Researcher: A tryptophan on the first strand of the target, an Ig-like C2-type domain of human myomesin-3, stands out at this site. We start with an 80-residue helical minibinder.

Target: PWFWIPLRSHAVWEHTTVLLTCTVQASPPPQVTWYKNDTRIDPRLFRAGKYRITNNYGLLSLEIRRCAIEDSATYTVRVKNAHGQASSFAKVL

Starting binder: GRRSRRSLEEVVRRFGKKYPLLYGIGITLALYYEEGREEAEEVFRRVLERLRKDPKRRKEARALERMHREFMRILEEERQ

Backbone model:
Amino acid sequence: PWFWIPLRSHAVWEHTTVLLTCTVQASPPPQVTWYKNDTRIDPRLFRAGKYRITNNYGLLSLEIRRCAIEDSATYTVRVKNAHGQASSFAKVL
Amino acid sequence: GRRSRRSLEEVVRRFGKKYPLLYGIGITLALYYEEGREEAEEVFRRVLERLRKDPKRRKEARALERMHREFMRILEEERQ
């Protein structure tokens, strides 16, 4: 797998929504995992509406809602399949 | 400026219907243009060059050029 377009860092205001987006090429479709400061993001937070993930035809995004100071971190996406793995990271400030 | 993101996304959706690869590329590019035009142009050129090198994706390369022209038109209309 590899990235057509990697993640981009953002400076954001409190109480806003930030969208971390990248475009990946992988065949077969990869396993996609998101991390906050090297800790895998808890799937329960997706159901609580804090984070929203999309994966559409290689478009991978992580939406972080209601940004607060606690959301200032380095976020990483890792893509993996039988042929290899790749990662991209960006800071949210 | 929020009008530009919505307009760019509409363009991307149209091209992505015919060329699914352009949906992901287009959405990500649209976000880059909103935050930093110079960096977004660099990314666009890299992606276009990669598509042009692949004979199987020349139609996508030409479509990406058309989509980029629509991006530029929209972004110019939003300058005051």

Modeller: That is target W4, and the binder meets it and the neighbouring strands with helices 2 and 3. None of these binders has been made or assayed, so every structure and effect on binding is a prediction.

Researcher: Round one mutates the binder's helix 3 with L51Y. The leucine rests against target W4.

Modeller: Predicted affinity holds level, so the starting design remains the running best. Tyrosine also meets W4, and its ring apparently offers no advantage.

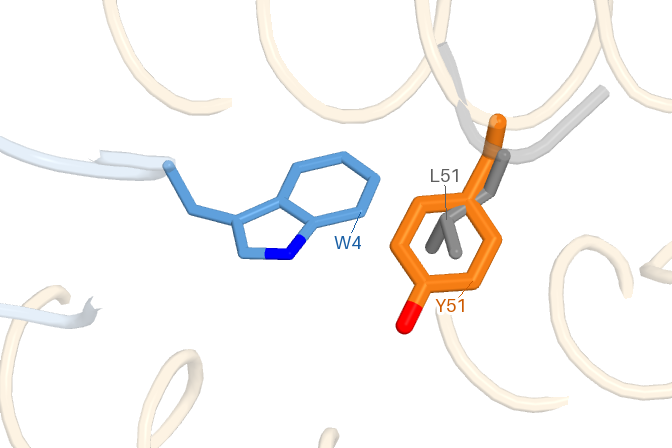
L51Y beside target W4, with the old side chain gray, the new one orange and target residues blue. Here and below, any dashes link polar atoms that lie close in one sampled model; the text goes by what most predictions agree on, which may be fewer bonds.

Researcher: What about R57M? This loop arginine only grazes target Q25.

Modeller: It scores about the same and is not kept. Methionine finds no lasting partner, and the original contact probably matters little.

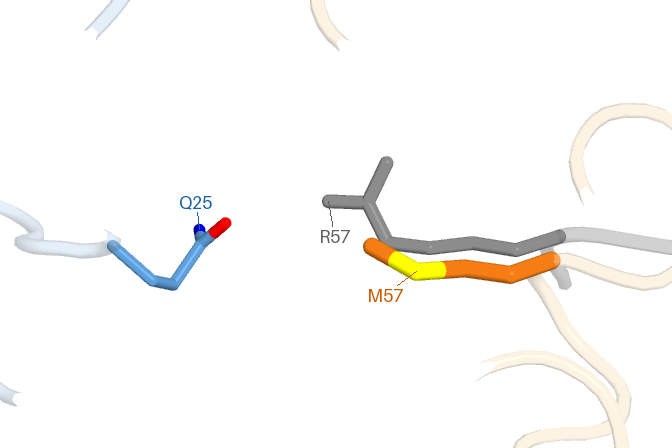
R57M with target Q25.

Researcher: Next is I25E/Y32F, in helix 2. I25 touches target W4, while Y32 lies against target I5 and R8 and hydrogen-bonds to the P6 backbone.

Modeller: The pair underperforms in silico and cannot be placed reliably. Putting a charge beside W4 or removing the tyrosine hydroxyl could be responsible.

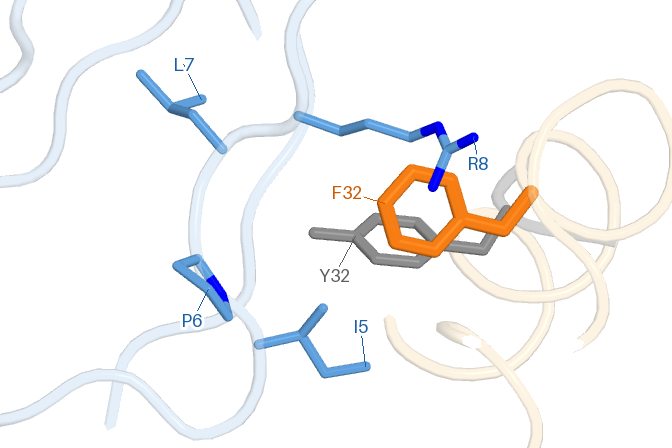
Y32F laid onto the earlier design's pose, with target I5, P6, L7 and R8.

Researcher: And I25L/E35Q? Besides the I25 contact with target W4, this involves E35, which salt-bridges target R8 and hydrogen-bonds to target H10.

Modeller: Predicted affinity hardly moves, and neither mutation is retained. Leucine adds contacts with I5 and T23, while glutamine keeps both partners but loses the salt bridge. The effects may be small or may cancel.

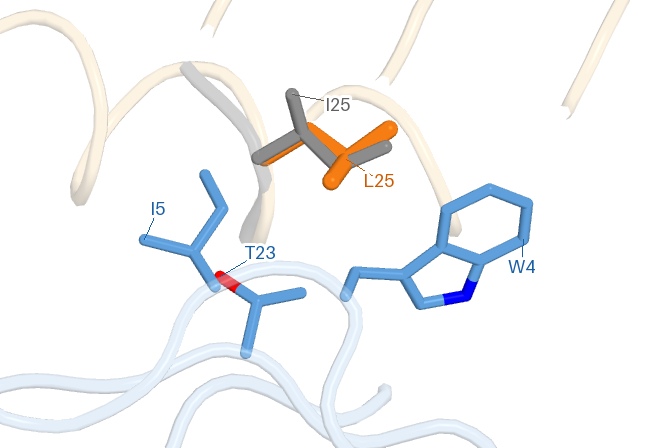
I25L with target W4, I5 and T23.

Researcher: L31H changes a helix 2 leucine that leans on target T21.

Modeller: It outperforms the start in silico and becomes the running best. Histidine hydrogen-bonds to T21 and touches target L19, although binder E39 loses its salt bridge to target R8. A polar ring plausibly suits the threonine hydroxyl better than leucine does.

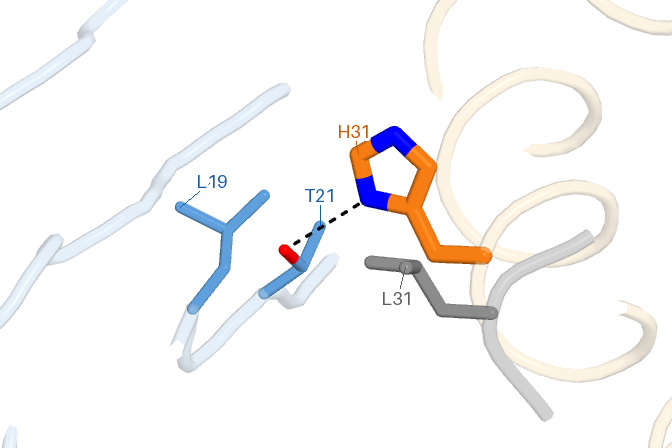
L31H with target L19 and T21.

Researcher: How does R50W fare? The helix 3 arginine lies against target W2 and W4.

Modeller: It scores far below the running best, with no dependable binding pose. Arginine's flexible chain and positive charge suit aromatic faces, and a rigid indole may not fit between these tryptophans.

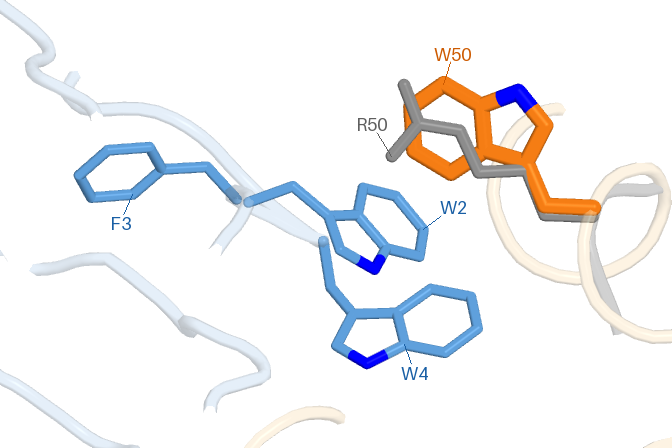
R50W with target W2, F3 and W4.

Researcher: E35P replaces the glutamate paired with target R8.

Modeller: Predicted affinity is essentially unchanged, and glutamate stays. Proline only brushes R8, suggesting that the salt bridge is dispensable in this design.

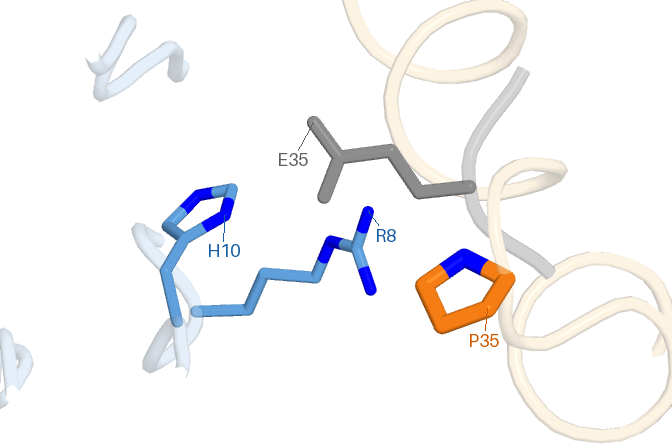
E35P with target R8 and H10.

Researcher: What does M67L do? That methionine, in helix 4, has no regular contact with the target.

Modeller: It ties with the running best and is set aside. Leucine also stays clear of the interface.

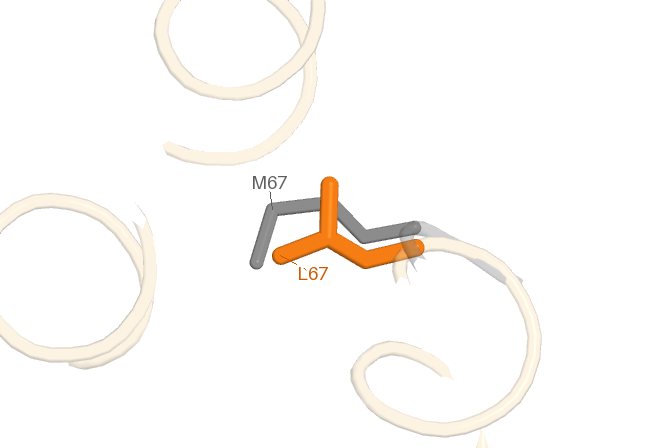
M67L, with no target residue near enough to draw.

Researcher: Now G24P, in helix 2. The glycine's backbone hydrogen-bonds to target T23.

Modeller: Predicted affinity rises, so the mutation is carried forward. Proline keeps that bond and nestles against target T23, G58 and L59. Its compact ring probably fills space that glycine leaves empty, and it may stiffen the backbone.

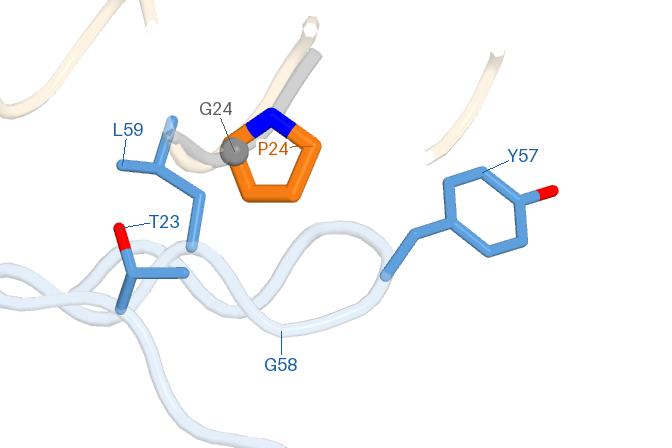
G24P with target T23, Y57, G58 and L59.

Researcher: Y23Q/I25Y alters the residues on either side. Binder Y23 touches target L59, and I25 touches target W4.

Modeller: Together they underperform badly in silico, and the pose becomes uncertain. Lost aromatic contact with L59 and crowding at W4 are both possible causes.

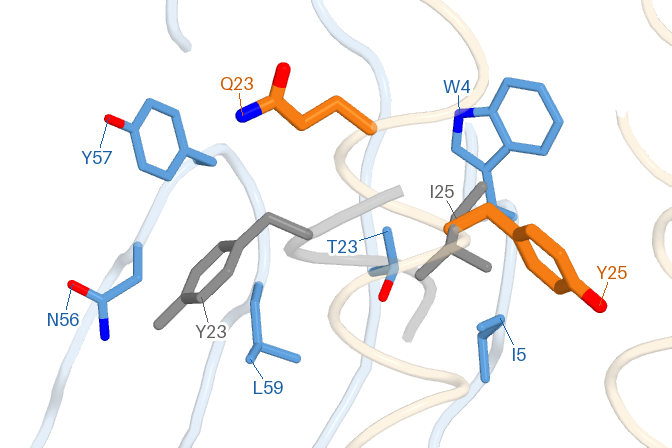
I25Y/Y23Q with target W4, I5, T23, N56, Y57 and L59.

Researcher: And Y23N/R50Y, where Y23 meets target L59 and R50 meets target W2 and W4?

Modeller: That scores below the running best. Asparagine loses touch with the target, while the new tyrosine still reaches both tryptophans. The missing L59 contact or the missing charge could explain it.

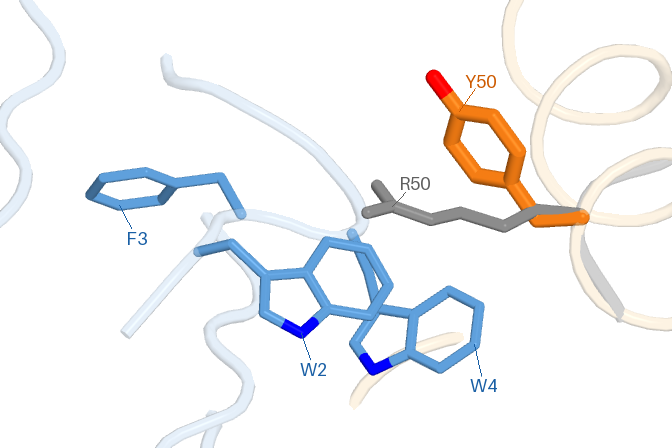
R50Y with target W2, F3 and W4.

Researcher: Next comes Y32T/R57L. Y32 contacts target I5, R8 and the P6 backbone, while binder R57 has no settled partner.

Modeller: This pair scores above the running best and replaces it. Threonine touches only R8, leucine reaches target W4, and binder Y23 shifts from target L59 to Y57. The new hydrophobic contact or a smaller residue at 32 might help, but neither mutation is isolated.

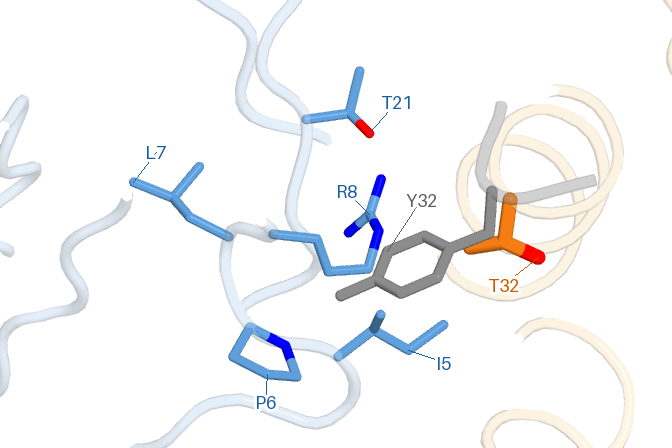
Y32T with target I5, P6, L7, R8 and T21.

Researcher: What about E35L/R50V? E35 now contacts target H10 as well as pairing with R8, and R50 still spans target W2 and W4.

Modeller: Predicted affinity falls sharply. Leucine keeps both neighbours without the salt bridge, valine loses W2, and binder L57 leaves W4. Since position 35 tolerates losing its charge in earlier rounds, the shortening at 50 is the likelier cause, though unproven.

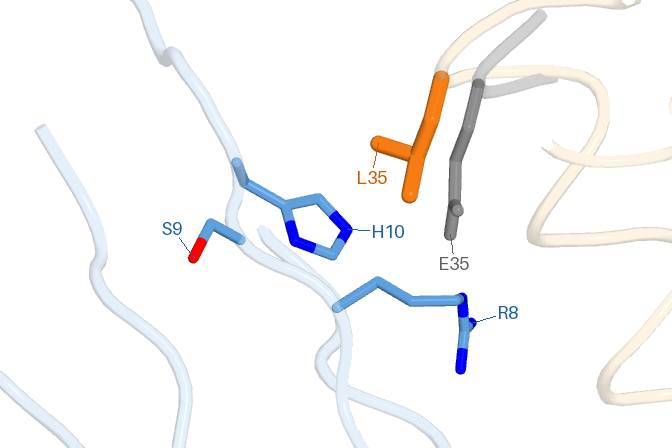
E35L with target R8, S9 and H10.

Researcher: Consider P24D/I25L. P24 sits among target T23, Y57, G58 and L59, with I25 against target W4.

Modeller: The variant scores far below the running best. Aspartate keeps the backbone bond to T23 and touches G58, but loses Y57 and L59. Leucine again adds I5 and T23, as in the neutral round four, so suspicion falls on putting a charge in this largely nonpolar spot.

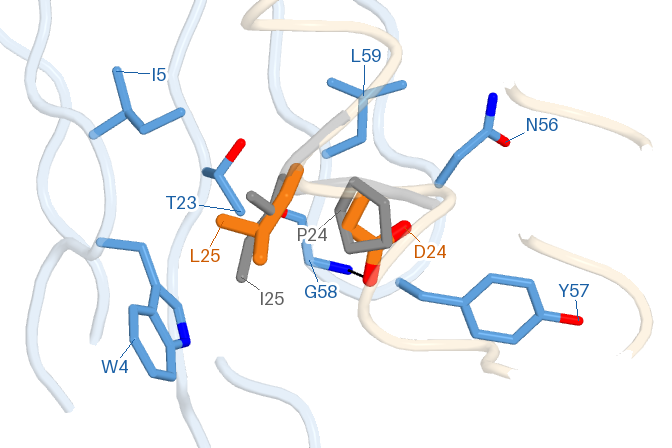
P24D/I25L with target W4, I5, T23, N56, Y57, G58 and L59.

Researcher: H31S shrinks the histidine that rests on target T21.

Modeller: Predicted affinity falls a long way, and no convincing pose emerges. Serine is polar but probably too short, so this position seems to need reach too.

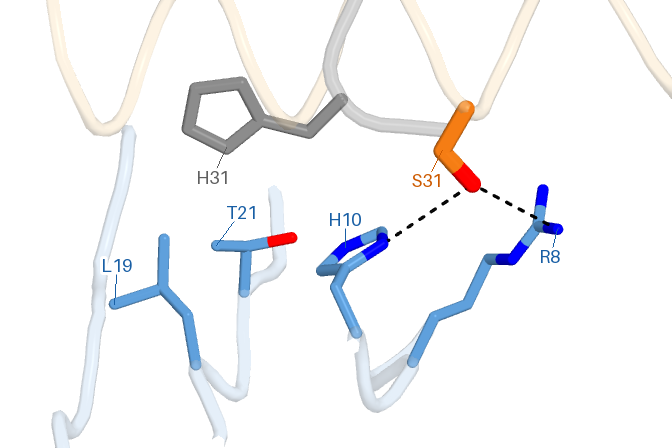
H31S with target R8, H10, L19 and T21.

Researcher: How about P24L, replacing the proline amid target T23, Y57, G58 and L59?

Modeller: Leucine underperforms proline in silico. The backbone bond to T23 survives, but the side chain meets only Y57. Shape appears to matter beyond hydrophobicity.

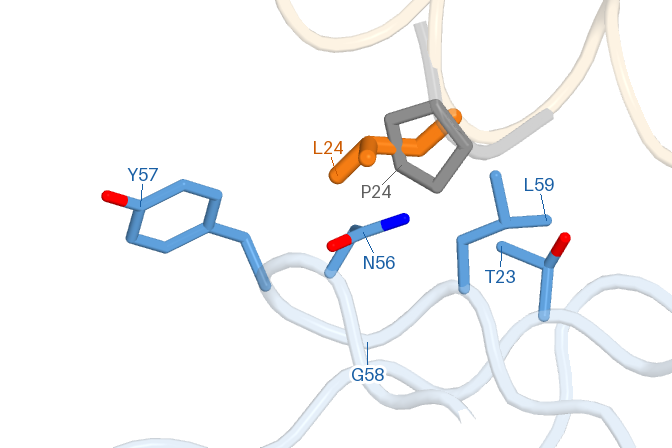
P24L with target T23, N56, Y57, G58 and L59.

Researcher: E35Y puts a ring where glutamate meets target R8 and H10.

Modeller: It scores below the running best. Tyrosine hydrogen-bonds to H10 and the target L19 backbone but gives up R8. With proline tolerated earlier, losing R8 is an incomplete explanation, and the added bulk may be awkward.

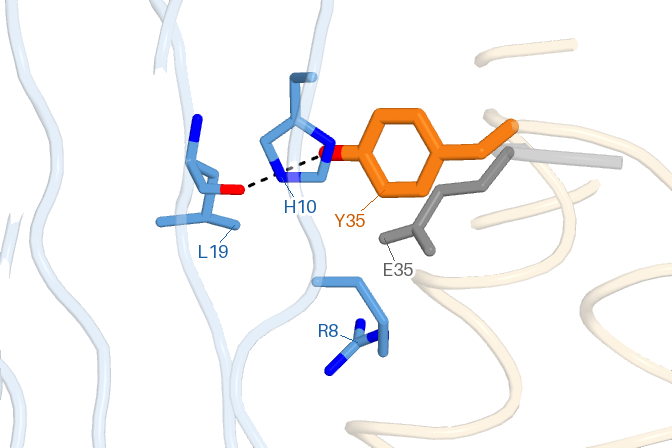
E35Y with target R8, H10 and L19.

Researcher: Then P24G/T32Q. The proline contacts target T23 and the 57 to 59 stretch, and the threonine contacts target R8.

Modeller: Predicted affinity falls. Glycine retains only the backbone bond to T23, while glutamine touches R8 and gains a backbone hydrogen bond to it. The drop fits proline's earlier benefit, though glutamine may contribute.

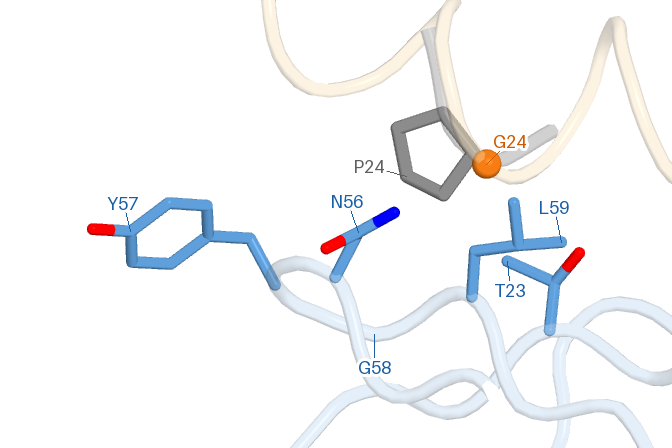
P24G with target T23, N56, Y57, G58 and L59.

Researcher: A40G/V43S changes helix 3. A40 makes no consistent target contact, and V43 lies against target I5.

Modeller: The pair outperforms the running best in silico and is kept. Glycine makes no lasting contact, serine only skims I5, and binder L57 loses target W4. The contacts do not explain the gain.

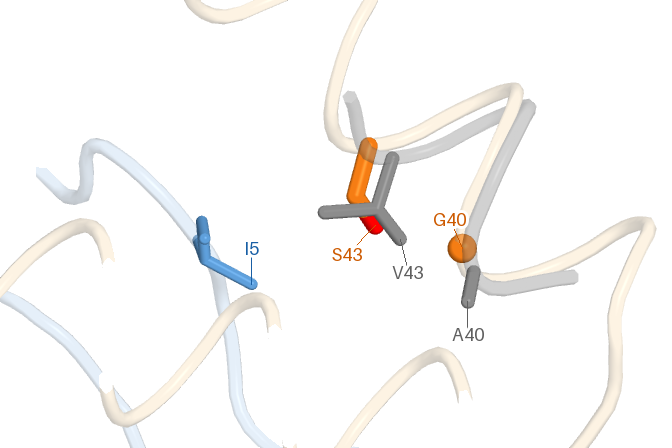
V43S/A40G with target I5.

Researcher: Where does that leave the design?

Modeller: The overall best carries G24P/L31H/Y32T/A40G/V43S/R57L. It scores far above the start, and its predicted interface is confident.

Final binder: GRRSRRSLEEVVRRFGKKYPLLYPIGITLAHTYEEGREEGEESFRRVLERLRKDPKLRKEARALERMHREFMRILEEERQ

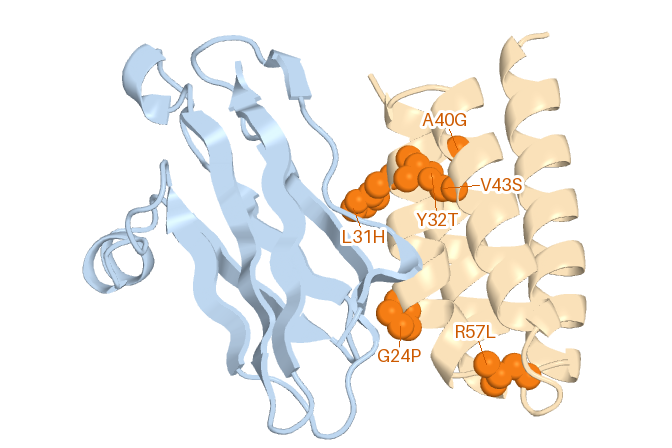
The final complex, with the target pale blue, the binder pale orange and side chains that differ from the start as orange spheres.

Researcher: What does this target want from a binder?

Modeller: The predictions favor nonpolar cover for target W4 and I5, supplied by binder I25, T28, V47 and L51. They favor arginine at binder position 50, lying against target W2 and W4 and hydrogen-bonding to the F3 backbone.

On helix 2, the clearest preferences are a compact proline at 24, against target T23, Y57 and L59, and a histidine at 31, long and polar enough to bond with target T21. Binder T28 also hydrogen-bonds to T23, and I27 covers L59. Binder T32, E35 and E39 surround target R8, though the E35 salt bridge appears negotiable.

The predictions argue against tryptophan at binder position 50, serine at 31, leucine or glycine at 24 and tyrosine at 35. Less certainly, because the mutations come in pairs, they discourage acidic residues at 24 or 25, tyrosine at 25, polar amides at 23 and a short side chain at 50.